Biochemist: The target is the transcriptional repressor NrdR from Herpetosiphon aurantiacus: MRCPYCTGESAVIDTRELDNGETIRRRRRCKHCDRRFTTYERVESVNVMVVKKNGDREPYDREKLLRGLRVAAYKRPISADVIDTLVTEVEAALIAYDALEVPSSVIGEQVMERLRSLDEVAYIRFASVYRSFSDLGKLREAVEELMEKE

The starting design is a 67-residue minibinder: QRRRLSRSILIEIIGVLLAQARPIGNPELTQEVEDLLDEAGGISIAEIKRRIRRLFDKLEAEVRRRQ

This is the structural model for those sequences.
């Protein structure tokens, strides 16, 4: 596979099967610039429609999810590789639901479940972005749950 | 050993409240959130929690008023 940084040839250095073999994660290393990058292999035509709270439907967009996570992880000790792996695990969970349409709340819950054990600050930041798309009351519920943890 | 909710996490929650308040366009409400953020280093955890809850009450009321 071509390196995304220098277009040189790359080699696979690690392979892991996810979600009952439906997603394959490969870590790759460029033979020219020695940089590492991660690729994921899955059935290309797998499409999931996201149903928003207001009833609107849009195709699942990996880049949209990544942008939300990057905002939540700003200045947190969470590497780009960890974020990419988290998104891939969420995608594997969506495939496992075996549904054509998925509520946006389900996607958010999958992200928050994994993010909570990773970084509490990123968790609450993500909840504020994601649940503000839904409503202020759900953001309040997440904050109250965290505050009563004491 | 039980881990208590840290002041830094509460400060992050106040920042989240500020991000919710600013688009509403109520300068008094925004100022209340900014005041809590400034004071958070010097008041008790319990007081911070009480003020966060009160600010949520005000935010919800303001959103409802604009509907």
């Amino acid at each position: 596979m071509r390196c995304p940084y220098c277009t040189g040839e790359s080699a696979v250095i690690d392979t892991r099967e996810l979600d009952n073999g439906e997603t394959i994660r490969r870590r790759r290393r460029c033979k020219h610039c020695d940089r590492r990058f991660t690729t994921y292999e899955r059935v290309e035509s797998v499409n999931v429609m996201v149903v928003k709270k207001n009833g609107d439907r849009e195709p699942y967009d990996r880049e949209k999810l990544l942008r939300g996570l990057r905002v939540a992880a700003y200045k947190r000790p969470i590497s780009a590789d960890v974020i990419d792996t988290l998104v891939t695990e969420v995608e594997a969970a969506l495939i496992a639901y075996d549904a054509l349409e998925v509520p946006s709340s389900v996607i958010g819950e999958q992200v928050m479940e994994r993010l909570r054990s990773l970084d509490e600050v990123a968790y609450i930041r993500f909840a504020s972005v994601y649940r503000s798309f839904s409503d202020l009351g759900k953001l309040r519920e997440a904050v109250e749950e965290l505050m009563e943890k004491e | 050993q039980r881990r208590r909710l840290s002041r830094s996490i509460l400060i992050e929650i106040i920042g989240v409240l500020l991000a919710q308040a600013r688009p509403i366009g109520n300068p008094e409400l925004t100022q209340e959130v900014e005041d809590l953020l400034d004071e958070a280093g010097g008041i008790s955890i319990a007081e911070i929690k009480r003020r966060i809850r009160r600010l949520f009450d005000k935010l919800e009321a303001e959103v409802r008023r604009r509907q």

Where do they meet?

Structural biologist: Every structure and outcome here is predicted rather than measured. The site includes target helix residues Val121, Arg125, Ser128, Leu136, Leu139, Arg140, Val143, Leu146 and Met147, plus a loop carrying Phe133 and the terminal Glu150. The binder faces it with helices 1 and 3. Residues numbered up to 67 are the binder's in what follows, and higher ones are the target's.

Biochemist: What does Val16→Asn do?

Structural biologist: It is predicted to be harmless, without being helpful. Val16, in helix 1, rests against target Ser128 and Leu139. Asparagine keeps the Leu139 contact and hydrogen-bonds to Ser128, while some contacts with Met147 disappear elsewhere. The new bond may only repay the cost of taking an amide out of water. The starting design remains the parent, the one each mutant is built on and compared with.

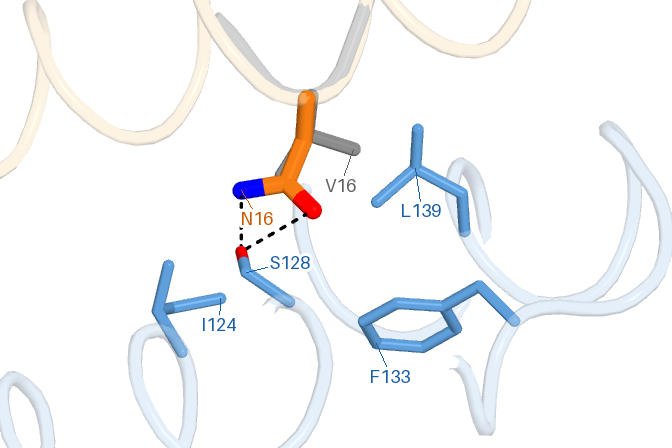
Val16→Asn near target Ser128 and Leu139, with the old binder overlaid on the new pose, the old side chain gray, the new one orange and target residues blue. The close-ups each come from a single predicted structure, whose polar contacts are dashed; the description keeps to bonds found in a majority of the models.

Biochemist: And Ile9→Thr, in the same helix?

Structural biologist: A slight predicted gain, and this mutant becomes the parent. Isoleucine lies against target Glu120, whereas threonine only grazes Glu120 and Val121. A smaller side chain may sit more comfortably beside that carboxylate, but no new contact explains the gain.

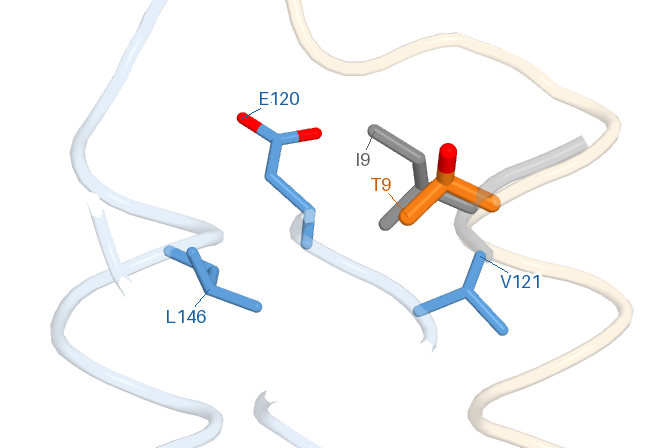
Ile9→Thr with target Glu120, Val121 and Leu146.

Biochemist: What about Glu12→Asp?

Structural biologist: Predicted binding is about the same, so Glu12 stays. This helix 1 glutamate touches target Val121 and forms a salt bridge with Arg125. The shorter aspartate does both and also pairs with Arg76. Further salt bridges to Glu150 appear elsewhere, to no net benefit, perhaps because water competes well for exposed charges.

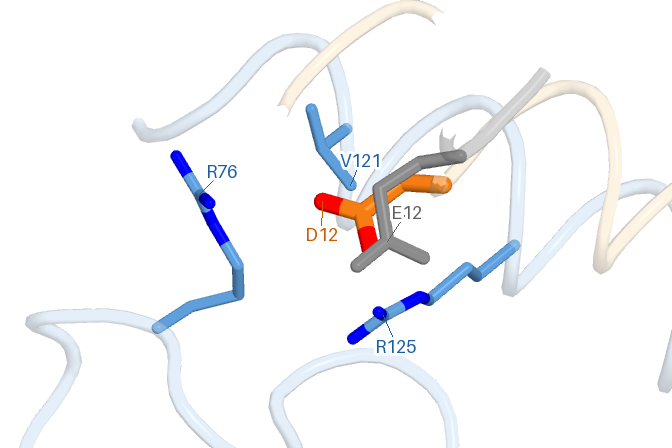
Glu12→Asp with target Arg76, Val121 and Arg125.

Biochemist: Over in helix 3, how does Lys49→Phe fare?

Structural biologist: It is predicted to destabilize the complex and is dropped. Lysine lies along target Met147 and hydrogen-bonds to its backbone. Phenylalanine still touches Met147, but its ring cannot donate that bond. Binder Leu10 also loses Met147, and Val16 loses Leu139, so the cost may be spread across the interface.

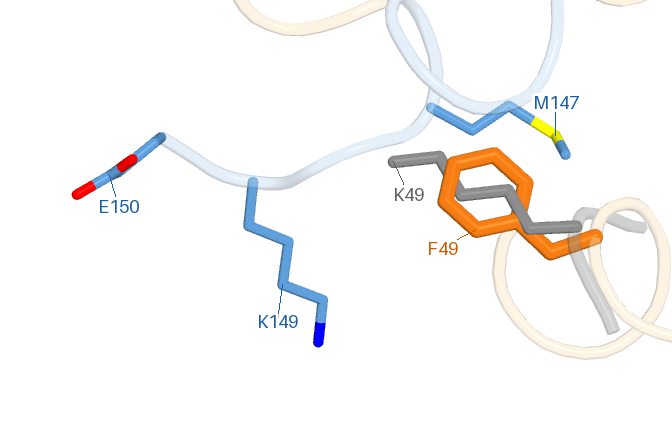
Lys49→Phe with target Met147, Lys149 and Glu150.

Biochemist: Suppose Arg3→Glu, Pro23→Arg and Phe56→Gln come together.

Structural biologist: That mutant is expected to be a weaker binder, and the parent stands. Position 3, early in helix 1, only brushes the target's tail either way. Further along, Arg23 reaches the Ser128 backbone and Phe133, where proline has no steady partner. In helix 3, Phe56 contacts Leu136, Leu139, Arg140 and Val143, and glutamine gives up both leucines. That lost hydrophobic contact is a plausible cause, though this mutant cannot separate the substitutions.

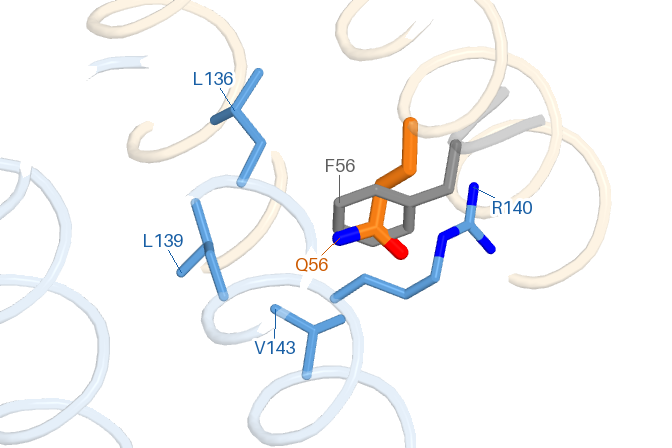
Phe56→Gln with target Leu136, Leu139, Arg140 and Val143.

Biochemist: What happens with Glu12→Phe?

Structural biologist: A predicted loss, so it is not kept. The mutant has no reliable modelled placement, which leaves its contacts unknown. A ring cannot replace the salt bridge to target Arg125, and since aspartate is tolerated, the negative charge probably matters here.

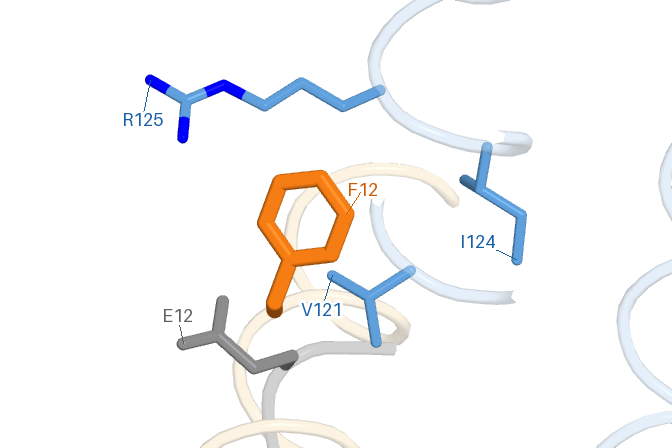
Glu12→Phe with target Val121, Ile124 and Arg125.

Biochemist: How about Gln20→Val, Pro23→Arg and Ile24→Leu, all in helix 1?

Structural biologist: Together they are predicted to be slightly helpful, and all three enter the parent. Gln20 leans on target Leu139, while valine only skims that area, and binder Val16 loses Leu139 too. However, positions 23 and 24, previously without steady contacts, now both meet Phe133, and Arg23 hydrogen-bonds to the Ser128 backbone. Binder Glu12 also picks up Arg76. Covering the loop's aromatic ring may help, as may removing a proline from a helix, but no single substitution can take the credit.

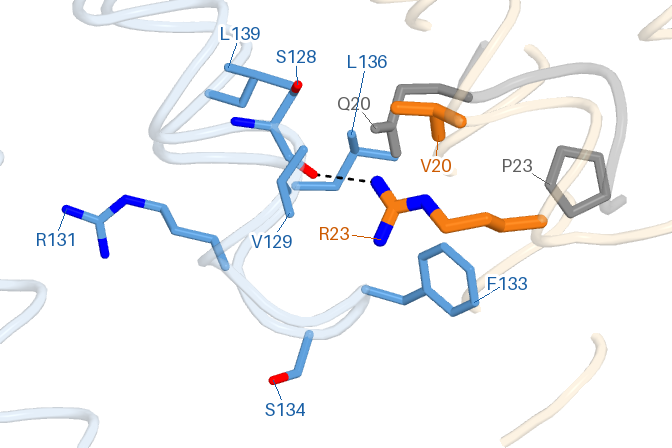
Gln20→Val and Pro23→Arg with target Ser128, Phe133, Leu136 and Leu139.

Biochemist: And Glu60→Gln?

Structural biologist: It is predicted to be neutral, and Glu60 remains. Both side chains reach from helix 3 to target Leu136, and the salt bridge to Arg140 becomes a hydrogen bond. The charge seems dispensable, possibly because binder Asp57 also pairs with Arg140.

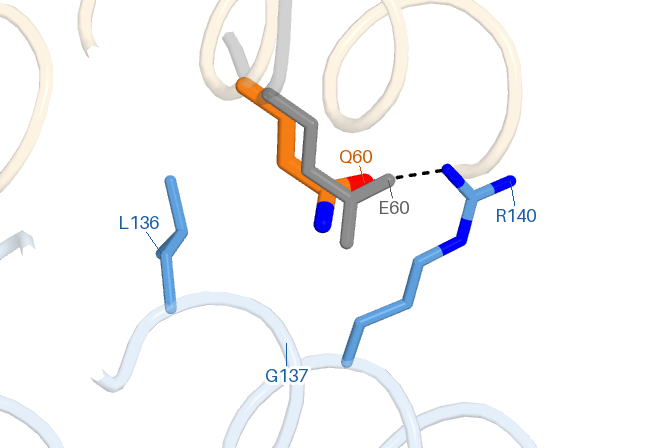
Glu60→Gln with target Leu136, Gly137 and Arg140.

Biochemist: What does Phe56→Gln do by itself?

Structural biologist: It is predicted to be harmful, so phenylalanine stays. Glutamine again keeps target Arg140 and Val143 but loses Leu136 and Leu139. This time the substitution is isolated, which supports the idea that a flexible, polar amide covers this hydrophobic patch less well than a broad ring.

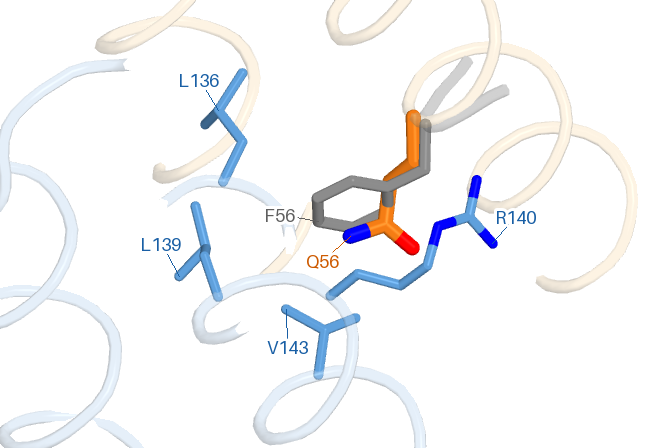
Phe56→Gln beside target Leu136, Leu139, Arg140 and Val143.

Biochemist: One turn back along that helix, what about Ile52→Val?

Structural biologist: No real change is predicted, and the parent keeps isoleucine. Valine is a carbon smaller but still reaches target Met147, so either branched hydrophobic side chain appears sufficient.

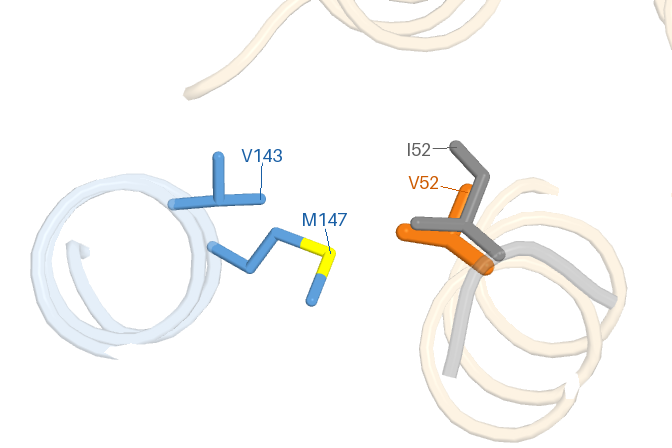
Ile52→Val with target Val143 and Met147.

Biochemist: And Leu5→Arg, near the start of helix 1?

Structural biologist: This is predicted to stabilize the complex, giving a new parent. Leucine sits against target Met147 and Glu150, whereas arginine makes only glancing contact with Glu150. The added contacts come from its neighbours: binder Ser6 hydrogen-bonds to Glu150 and Thr9 settles against it, although Glu12 loses Arg76. A positive charge may help draw the target's acidic end toward the helix, but arginine's own contacts do not explain the gain.

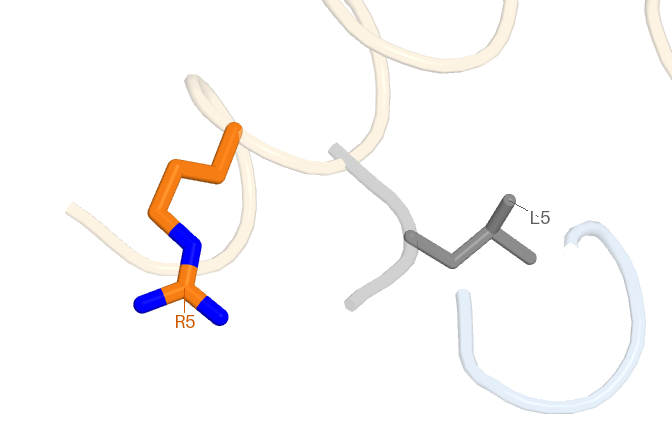
Leu5→Arg, with the old binder overlaid on the new pose and no target residue near enough to draw.

Biochemist: What comes of combining Arg53→Tyr, Val63→Phe and Gln67→Lys?

Structural biologist: A large predicted loss, and none is carried forward. Arg53, in helix 3, forms a salt bridge with target Glu144, touches Met147 and hydrogen-bonds through its own backbone to Arg140. Tyrosine lies against Glu144 and Met147 with neither polar link. Phe63, later in that helix, keeps valine's Phe133 contact and adds Ser134, while the terminal position 67 has no steady partner either way. Binder Lys49 also loses contacts with Met147 and Glu150. The bulky rings may shift helix 3, but the blame cannot be assigned to one substitution.

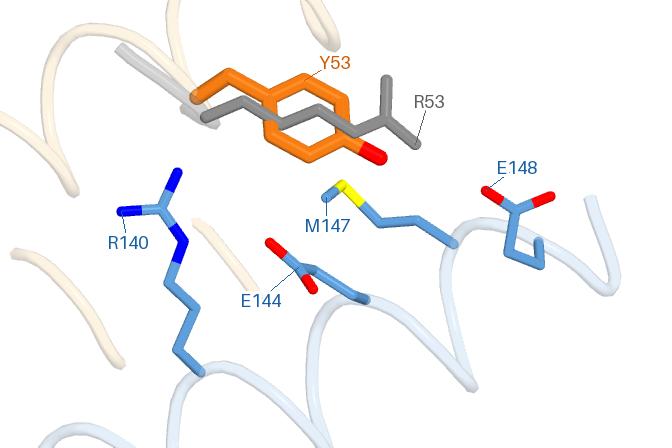
Arg53→Tyr with target Arg140, Glu144, Met147 and Glu148.

Biochemist: How does Thr9→His compare?

Structural biologist: It is expected to bind about as well as the parent, which is retained. Threonine now rests against target Glu150, and histidine adds a hydrogen bond to it. Binder Lys49 meanwhile loses its packing against Glu150, so contacts may simply be redistributed around the tail.

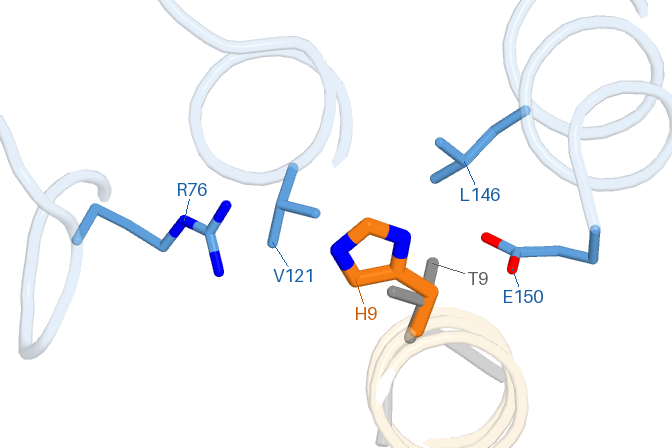
Thr9→His with target Arg76, Val121, Leu146 and Glu150.

Biochemist: What about Arg53→Gln?

Structural biologist: It brings a slight predicted gain and joins the parent. Glutamine keeps the hydrogen bond from its backbone to target Arg140, but gives up the Glu144 salt bridge and the contact with Met147. Those losses do not account for an improvement, though they suggest that this salt bridge contributes little.

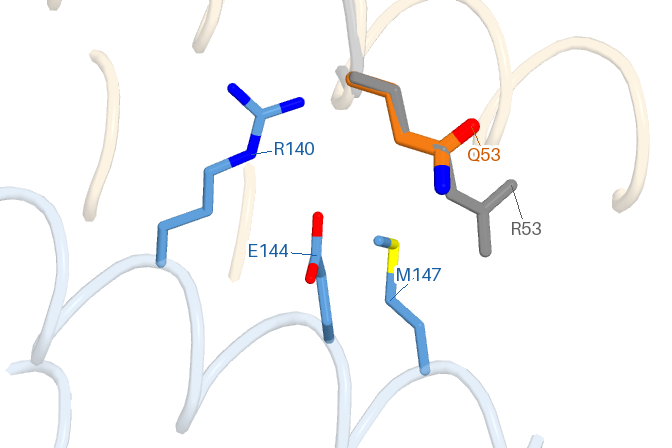
Arg53→Gln with target Rg140, Glu144 and Met147.

Biochemist: And Phe56→Gln in this parent?

Structural biologist: The mutant is expected to be a far weaker binder and is set aside. The parent's ring spans target Leu136, Leu139, Arg140 and Val143; with glutamine, the binder cannot be placed with confidence. The substitutions acquired in between apparently do not compensate for losing the ring.

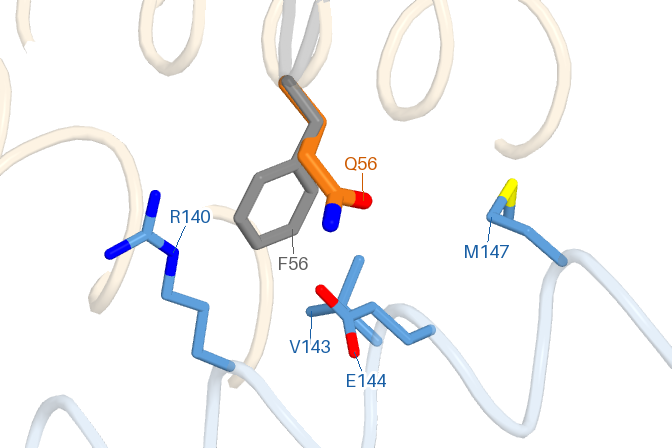
Phe56→Gln near target Arg140, Val143, Glu144 and Met147, with the old binder overlaid on the new pose.

Biochemist: Take Arg23→Tyr, Ile52→Val and Gln53→His together.

Structural biologist: They are predicted to destabilize the complex severely, so the parent is unchanged. In the parent, Arg23 hydrogen-bonds to the backbones of target Ser128 and Arg131 and lies against Val129 and Phe133; Ile52 meets Met147, and the Gln53 backbone bonds to Arg140. The mutant gives no trustworthy arrangement to compare. Since Val52 alone is tolerated in an earlier parent, suspicion falls on positions 23 and 53.

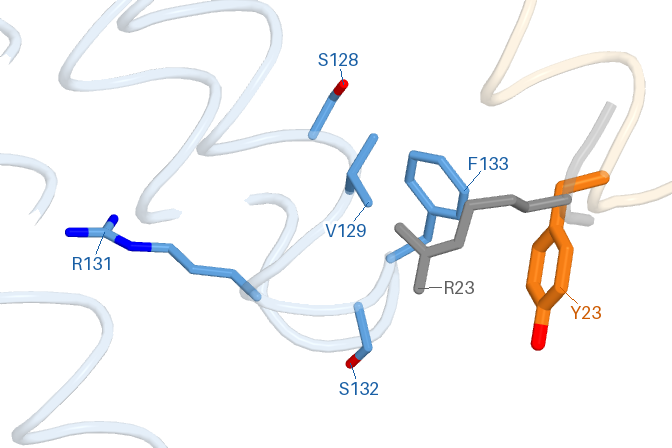
Arg23→Tyr with target Ser128, Val129, Arg131 and Phe133.

Biochemist: What of Arg23→Leu with Glu60→Met and Val63→Ile?

Structural biologist: The predicted loss is large, and all three are discarded. The binding geometry is too uncertain to read. Leucine cannot donate arginine's hydrogen bonds to the target backbone, methionine cannot form Glu60's salt bridge with Arg140, and isoleucine adds bulk where Val63 meets Phe133. Removing Arg23 is common to this mutant and the previous one, which is suggestive but does not isolate it.

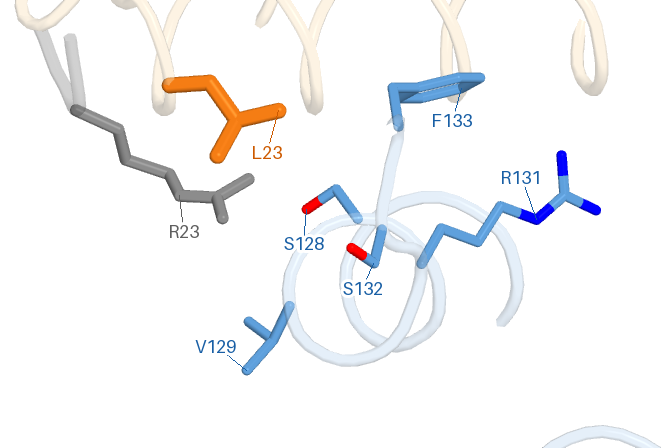
Arg23→Leu with target Ser128, Val129, Arg131 and Phe133.

Biochemist: What does Thr9→Val do?

Structural biologist: It is predicted to be harmless but no better, so threonine stays. The two have similar shapes, and both touch target Leu146 and Glu150. Threonine's hydroxyl therefore seems unnecessary.

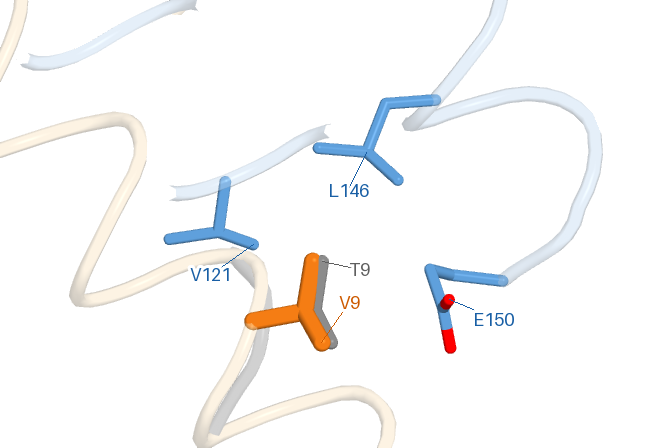
Thr9→Val with target Val121, Leu146 and Glu150.

Biochemist: And Thr9→Lys?

Structural biologist: That is predicted to be very harmful and is not adopted. Threonine fits against target Leu146 and Glu150, but the lysine mutant has no dependable docking, so contacts cannot supply the reason. With valine and histidine tolerated, a long, fully charged side chain may be hard to accommodate, even near a glutamate.

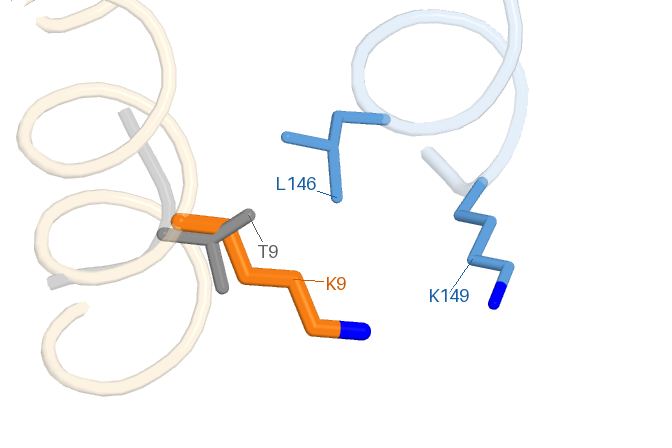
Thr9→Lys near target Leu146 and Lys149, with the old binder overlaid on the new pose.

Biochemist: Which design comes out best overall?

Structural biologist: The parent carrying Leu5→Arg, Ile9→Thr, Gln20→Val, Pro23→Arg, Ile24→Leu and Arg53→Gln: QRRRRSRSTLIEIIGVLLAVARRLGNPELTQEVEDLLDEAGGISIAEIKRRIQRLFDKLEAEVRRRQ

It is expected to be a far stronger binder than the starting design, with moderate confidence in its modelled interface.

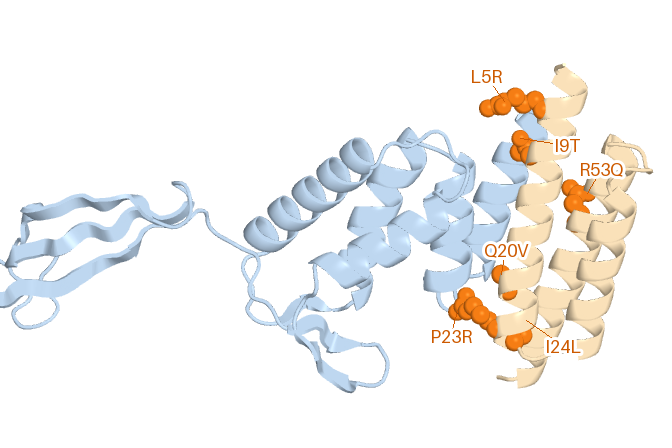
The whole final complex, with the target pale blue, the binder pale orange and side chains that differ from the start as orange spheres.

Biochemist: So what does this target want from a binder?

Structural biologist: The predictions most clearly favor a large hydrophobic side chain, here phenylalanine, at binder position 56, over target Leu136, Leu139 and Val143. Binder Leu10, Ile13 and Ile52 extend the nonpolar contact toward Leu146 and Met147. They also favor an acid at 12 facing Arg125, and lysine at 49 bonding to the backbone of the target's tail. Arginine at 5 is preferred over leucine near Glu150, and glutamine slightly over arginine at 53. Val20, Arg23 and Leu24 are favored as a group by the Phe133 loop, where the arginine offers both packing and hydrogen bonds.

Position 9 accepts threonine, valine or histidine, and Asn16, Val52 and Gln60 are tolerated. The predictions argue against glutamine at 56, phenylalanine at 12 or 49, and lysine at 9. They also disfavor the combinations that replace Arg23 or put a ring at 53, though those effects are not isolated. An extra hydrogen bond or salt bridge does not by itself promise a predicted gain.